Designing a nanobody against a molybdopterin synthase sulfur carrier subunit

The target is the molybdopterin synthase sulfur carrier subunit from Gemmatimonadota: MLTSRLESAAIHVQLFARYADLLGAGSVELPAEGVATVGDVLARIRALPGGSDIGSGALVAVNLRQARPDQPVSPGDEVAVLPPLAGG

The starting nanobody, numbered sequentially along its chain: QVQLVESGGGLVQAGDSLRLACAASGITISDYAMGWFRQAPGKEREYIARISWSGKYKYYADSVKGRYTISRDNAKNTAYLQMNSLKPEDTANYYCAAEGRPGDTIYENGPKYWGQGTQVTVSS

A model of the two together, with the target as the first chain:
Amino acid sequence: MLTSRLESAAIHVQLFARYADLLGAGSVELPAEGVATVGDVLARIRALPGGSDIGSGALVAVNLRQARPDQPVSPGDEVAVLPPLAGG
Amino acid sequence: QVQLVESGGGLVQAGDSLRLACAASGITISDYAMGWFRQAPGKEREYIARISWSGKYKYYADSVKGRYTISRDNAKNTAYLQMNSLKPEDTANYYCAAEGRPGDTIYENGPKYWGQGTQVTVSS
């Protein structure tokens, strides 16, 4: 019903460089259900159309600091997915 | 007012090719990722192809991969879907869509603008 939709929280993810082009938007809002870690964020993004092209070298920053896949994420965090720095 | 107008549909035989066009007005498609969807009678709408706003990246559903090619001609403000080796299972209404641009956010809710569709019927 309407109440359940208003109670959903979301993880806001900024997409950078070619990843925005790949997914067709500068950012993605993911429903927070089932999204507890950086690894969960990447899995959800890779499942979107075009997202399978986001390779294993993708970098994730949480609140402006590079994060590991097991790091927790919460609604309100600034999450960014970036291409590898060393590979250009 | 944004309009997306599909054309090029029709009745063809299995094995034939068709080229669909999606002419846009009210937006500049060079700003948008453009997509194609289809819906067969009694079935849910299927997402089948997308081309990124730069044109560098293309996505295809497994059901059409290898047979369909999406392209864009920004000078004509038109997106295209080349459909080869058509099968009766490809019979559907085909819709183009303007999905998103750099300032947009994806909410898993679908494209920003839709066309009205063009029918493709493939007889055996």

Every structure and binding effect here is computed, not measured.

Aspartate in place of the binder's Glu108 is worth a look, because it is predicted to leave binding about where it is. Neither version of this CDR3 residue holds a steady contact with the target, so shortening the acidic side chain probably matters little. The starting design remains the baseline, the best design so far.

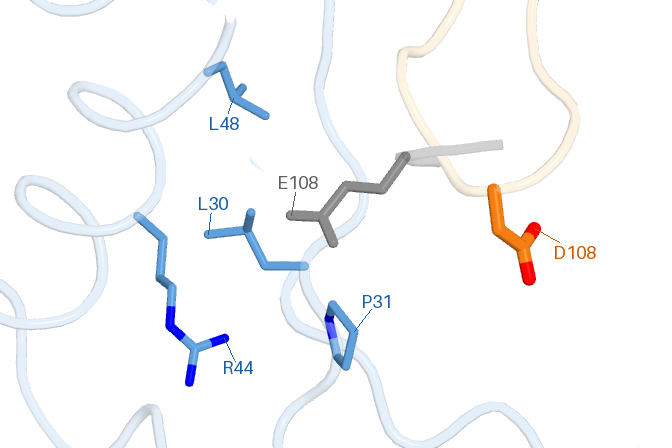
Aspartate in place of Glu108 near the target's Leu30, Pro31, Arg44 and Leu48, with the old side chain gray, the new one orange and target residues blue. These views use one predicted model apiece and draw its polar contacts as dashes; the text counts only contacts that most of the models share.

All told, the variant with serine in place of both Gly100 and Asp104 is predicted to bind far more weakly. In the baseline, these CDR3 residues face the target, with Gly100 grazing its Gly24 and Asp104 making backbone hydrogen bonds to its Gly26 and Ser27. The variant has no reliable docked structure, and the two swaps can't be judged separately.

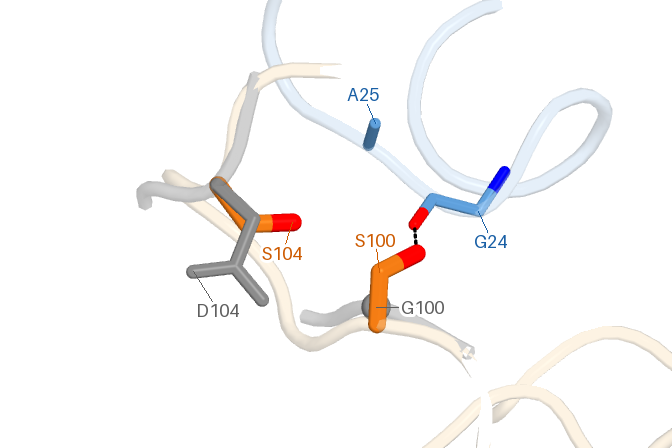
Serine in place of Gly100 and Asp104, with the target's Gly24 and Ala25.

Should arginine go in place of Ser52 and threonine in place of Asp104, predicted recognition deteriorates sharply. The small Ser52 in CDR2 sits against Asp21 on a target helix and hydrogen bonds to it. Arginine offers a complementary charge but may be too bulky, while branched threonine could disturb the CDR3 backbone. With no trustworthy pose, both remain guesses.

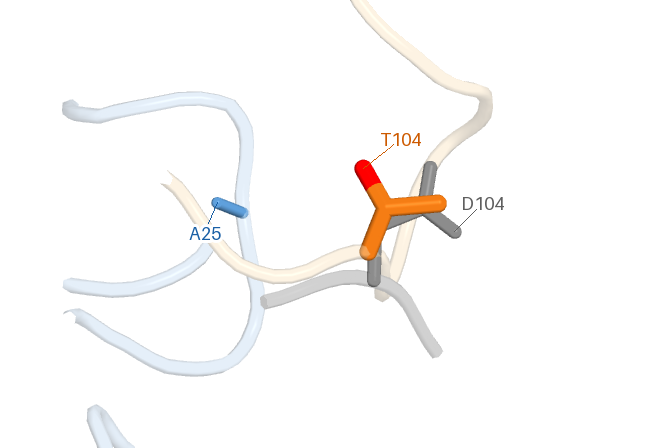
Threonine in place of Asp104, with the target's Ala25.

Given asparagine in place of Ser52 and phenylalanine in place of Tyr107, the model expects greatly diminished binding and finds no convincing complex. The swaps enlarge a partner of the target's Asp21 and remove the hydroxyl from a ring resting on its Glu29. Crowding at position 52 would fit the arginine variant too, though neither isolates it.

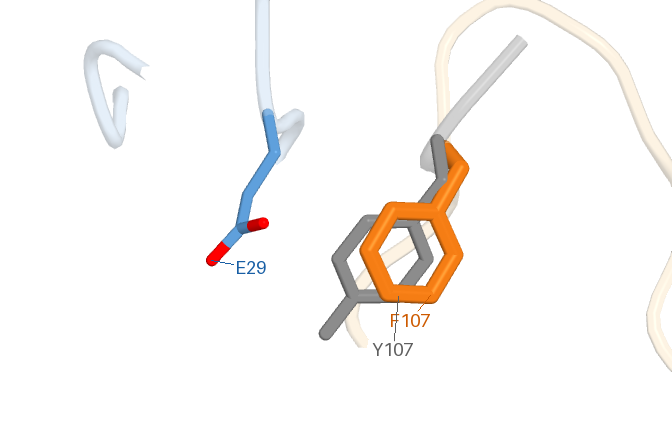
Phenylalanine in place of Tyr107, with the target's Glu29.

With phenylalanine in place of Arg50 and asparagine in place of Trp53, modelled recognition is far poorer than the baseline's, and the pose is uncertain. Arg50 hydrogen bonds to the backbone of the target's Leu22 and Pro49, which a phenyl ring cannot do. Trp53 hydrogen bonds to the target's Asp21 and covers its Ala20, Asp21, Gly24 and Ala25, a broad patch for little asparagine. Either loss could be responsible.

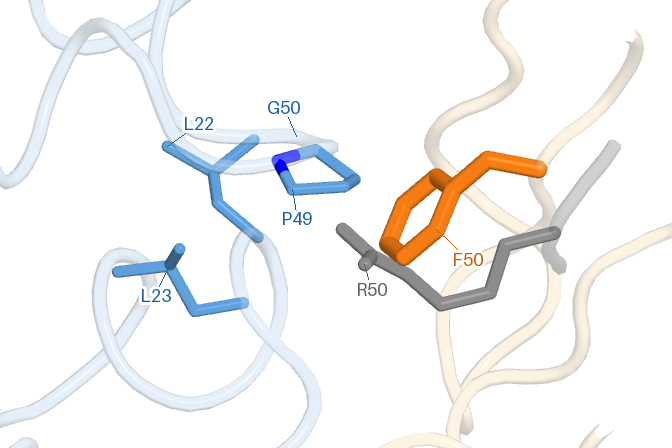
Phenylalanine in place of Arg50, with the target's Leu22, Leu23, Pro49 and Gly50.

Glutamine in place of Pro102 with tyrosine in place of Ile106 deserves a look, because the pair improves predicted binding. Gln102 keeps proline's backbone bond to the target's Gly26. Ile106 nestles against the target's Leu23, Ala25 and Val28 and pairs with the backbone of Ser27 and Glu29. Tyr106 retains only the Ser27 and Val28 contacts but reaches Leu48, while the binder's Thr105 stops packing against Ser27. A ring bridging two greasy side chains plausibly helps, though the credit belongs to the pair. This becomes the baseline.

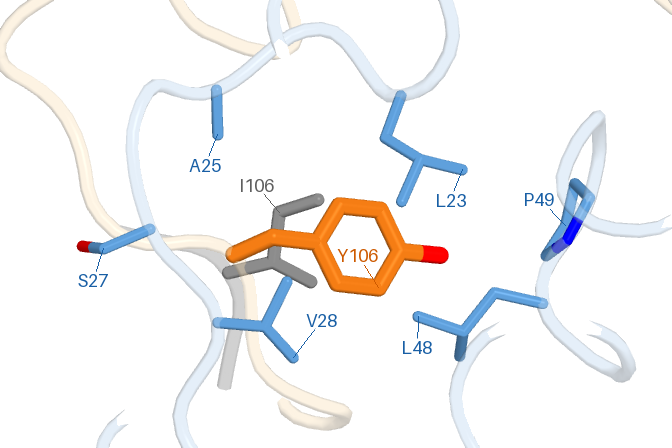
Tyrosine in place of Ile106, with the target's Leu23, Ala25, Ser27, Val28, Leu48 and Pro49.

Overall, the variant with just serine in place of Asp104 is expected to bind much more weakly. Serine keeps the backbone bonds to the target's Gly26 and Ser27 and even adds a bond to Ser27, but the binder's Gln102 lets go of Gly26. Aspartate may help hold the loop in shape, which would also fit the earlier serine and threonine variants.

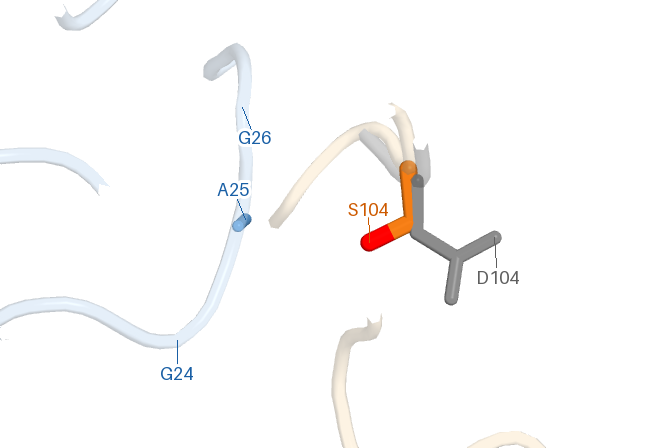
Serine in place of Asp104, with the target's Gly24, Ala25 and Gly26.

Should threonine go in place of Lys58 and alanine in place of Pro111, predicted recognition improves. Neither position, in CDR2 and CDR3 respectively, touches the target steadily before or after, so contacts don't explain the gain. Both swaps join the baseline.

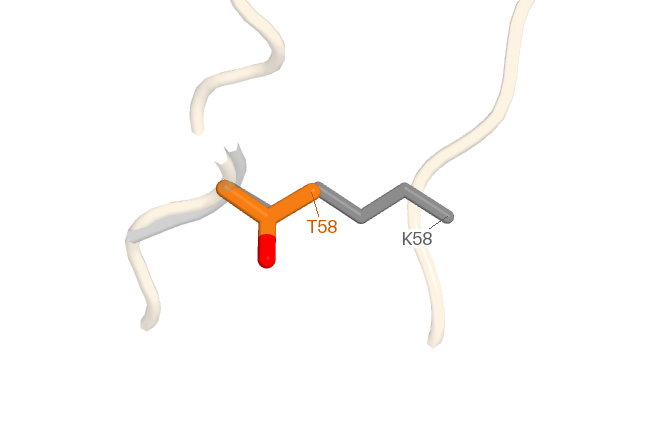
Threonine in place of Lys58, with no target residue close enough to draw.

Given serine in place of Tyr59 and arginine in place of Tyr106, the model expects much weaker binding. Tyr59 in CDR2 lies against the target's Pro49 and Gly50, whereas serine only hydrogen bonds to the Gly50 backbone. Arg106 trades packing on the target's Val28 and Leu48 for bonds to the backbone of Leu23, Pro49 and Glu29. The binder's Arg50 shifts a bond from Pro49 to Leu23, and its Tyr107 regains contact with Glu29. The new polar contacts apparently can't replace the lost aromatic packing.

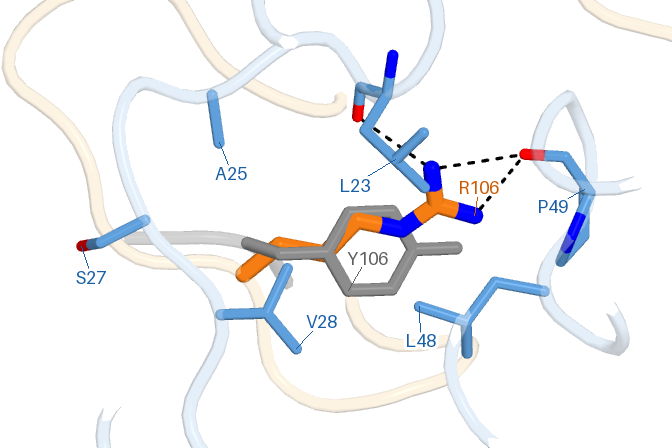
Arginine in place of Tyr106, with the target's Leu23, Ala25, Ser27, Val28, Leu48 and Pro49.

With glutamine in place of Tyr107, modelled recognition is better than the baseline's. The tyrosine no longer has a steady target contact in that baseline, and glutamine makes none either. A polar side chain may suit an unengaged position, but the contacts offer no explanation. Gln107 is carried forward.

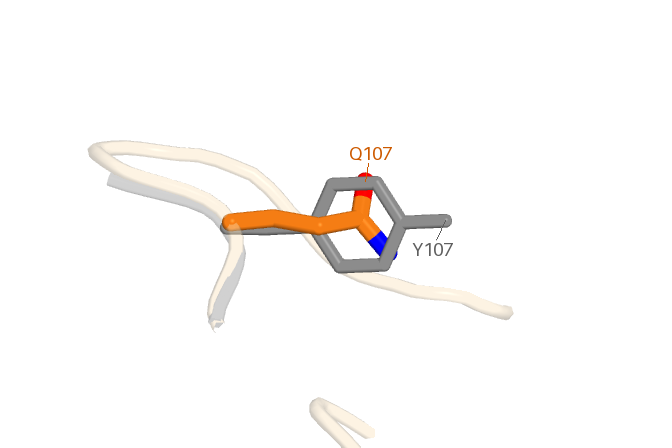
Glutamine in place of Tyr107, with no target residue close enough to draw.

Phenylalanine in place of Tyr57 with tryptophan in place of Arg101 merits a look, because the pair badly impairs predicted binding. Tyr57 in CDR2 leans on Arg18, Asp21 and Leu22 of the target helix, while Arg101 in CDR3 skims the target's Gly24 to Gly26. The missing hydroxyl or the bulky new ring could be to blame, and no dependable pose emerges to tell us.

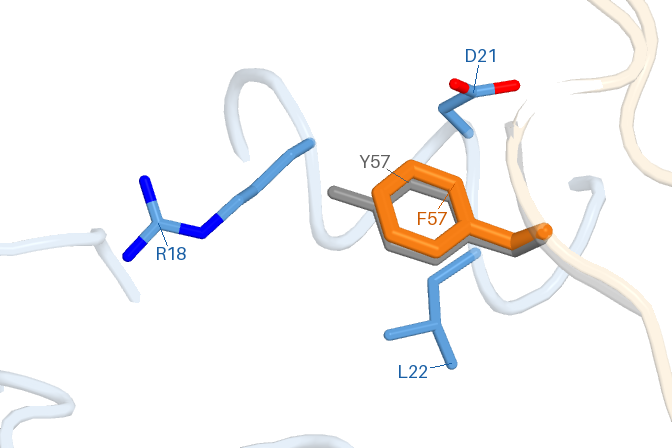
Phenylalanine in place of Tyr57, with the variant laid onto the earlier design's pose beside the target's Arg18, Asp21 and Leu22.

All told, the variant with leucine in place of Tyr57 is predicted to bind far more weakly. Leucine still touches the target's Asp21 and Leu22 but loses Arg18, and new packing between the binder's Thr105 and the target's Glu29 doesn't compensate. Tyrosine's reach and polar tip may suit this partly charged surface, consistent with the phenylalanine variant.

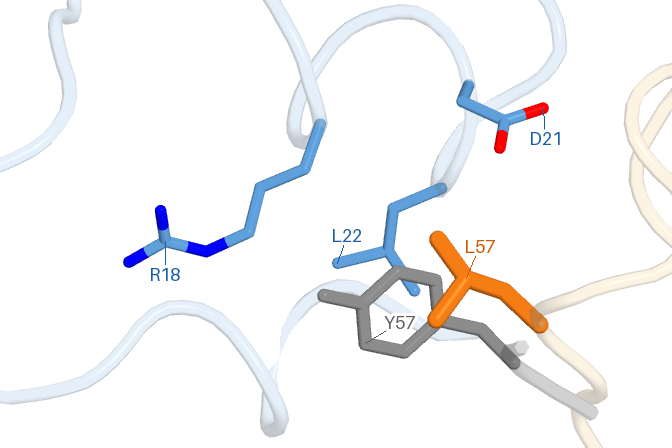
Leucine in place of Tyr57, with the target's Arg18, Asp21 and Leu22.

Should leucine go in place of Trp53 and isoleucine in place of Tyr106, predicted recognition falls steeply, leaving no credible pose. Leucine lacks tryptophan's broad face and its side-chain donor for the target's Asp21, and isoleucine may give up Leu48. Since the starting design docks with Ile106, suspicion leans toward position 53, without proof.

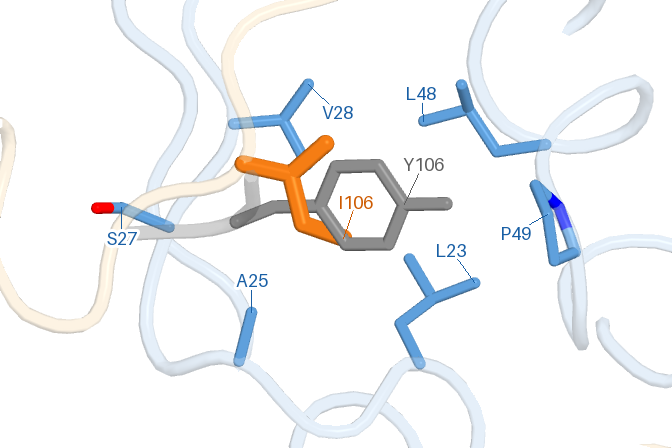
Isoleucine in place of Tyr106, with the target's Leu23, Ala25, Ser27, Val28, Leu48 and Pro49.

Given arginine in place of Tyr106 on its own, the model expects greatly diminished binding. The residue leaves the target's Ser27, Val28 and Leu48 and rests on His12 in a changed pose. A charged side chain seems ill suited to the hydrophobic patch, even with Tyr59 intact.

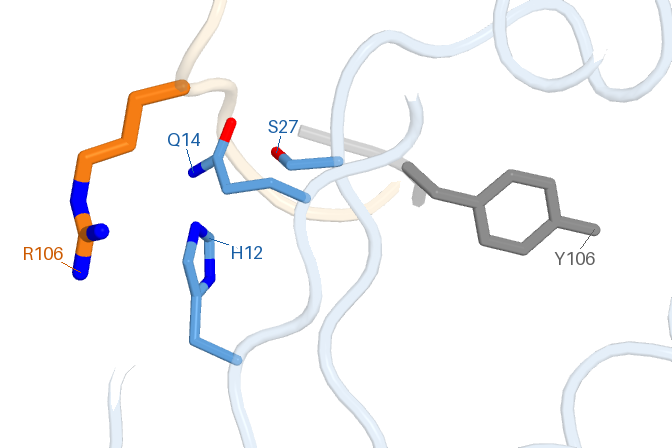
Arginine in place of Tyr106, with the old binder laid onto the new pose beside the target's His12, Gln14 and Ser27.

With proline in place of Gly100 and lysine in place of Arg101, modelled recognition is far poorer than the baseline's, with no settled pose. Both original residues only brush the target's loop around Gly24, so lost contact explains little. Glycine may allow a backbone shape that proline and the earlier serine resist, but it is never swapped alone.

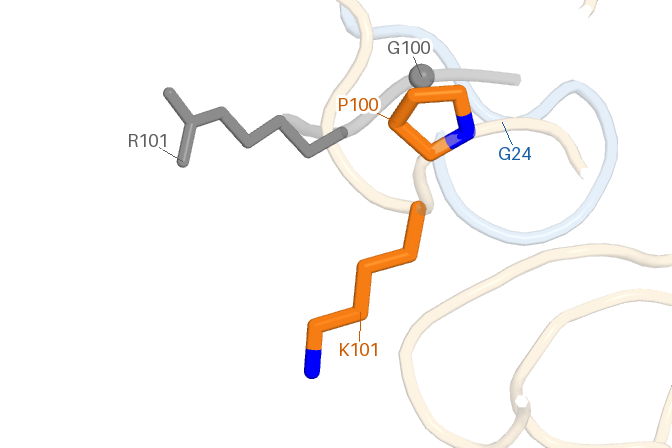
Proline in place of Gly100 and lysine in place of Arg101, with the target's Gly24.

Aspartate in place of Tyr59 is worth a look, because it severely impairs predicted binding, and the model cannot place the variant with confidence. The target's Pro49 and Gly50 offer a ring something to lie on, but no positive charge for a carboxylate. Losing that packing could also contribute to the Ser59 result.

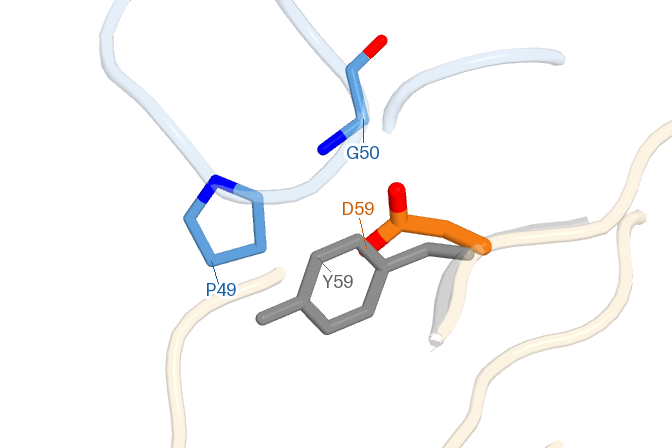
Aspartate in place of Tyr59, with the variant laid onto the earlier design's pose beside the target's Pro49 and Gly50.

Overall, the variant with asparagine in place of Tyr106 is expected to bind much more weakly. Asparagine loses the target's Val28 and Leu48 and only grazes Ser27. The binder's Gln102 also loses its bond to Gly26, and Asp104 and Thr105 lose theirs to Ser27. This suggests that hydrophobic packing at 106 anchors the neighboring stretch of CDR3.

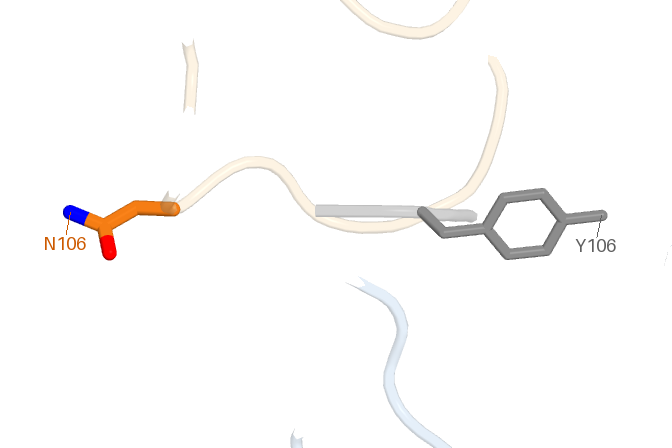
Asparagine in place of Tyr106, with the old binder laid onto the new pose and no target residue close enough to draw.

The best design carries Thr58, Gln102, Tyr106, Gln107 and Ala111. It has a confidently modelled interface and is predicted to bind far better than the start: QVQLVESGGGLVQAGDSLRLACAASGITISDYAMGWFRQAPGKEREYIARISWSGKYTYYADSVKGRYTISRDNAKNTAYLQMNSLKPEDTANYYCAAEGRQGDTYQENGAKYWGQGTQVTVSS

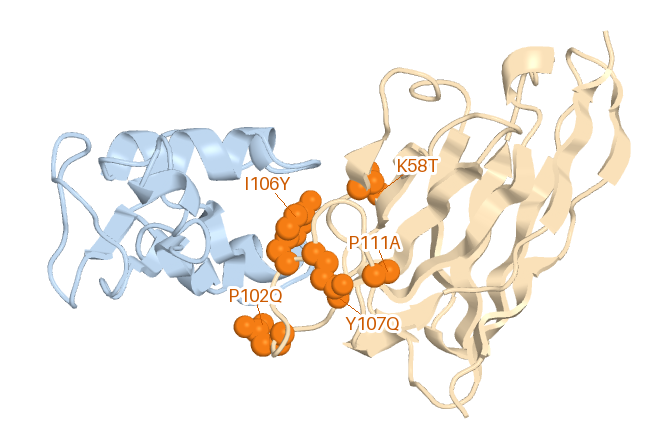
The final complex, with the target pale blue, the binder pale orange and side chains that differ from the start as orange spheres.

Against the target's helix, the predictions favor small hydroxyl residues at binder positions 52 and 54 and tryptophan at 53, all hydrogen bonding to Asp21, with Tyr57 reaching Arg18. They favor the binder's Arg50 bonding to the backbone of Leu22 and Pro49, and its Tyr59 and framework Tyr47 lying against Pro49. Support for positions 50, 52 and 53 comes from paired swaps, and 47 and 54 are untested.

Along the target's Gly26 to Val28, the predictions favor CDR3 backbone pairing through Gln102, Asp104 and Tyr106, a hydrogen bond from Thr105 to Ser27, and a large hydrophobic ring at 106 spanning Val28 and Leu48. They disfavor charged or small polar residues at 59 and 106, leucine at 57, serine at 104 and, less certainly, changes to Gly100 and Arg101. Binder positions off the interface, such as 58, 107 and 111, leave room for predicted gains.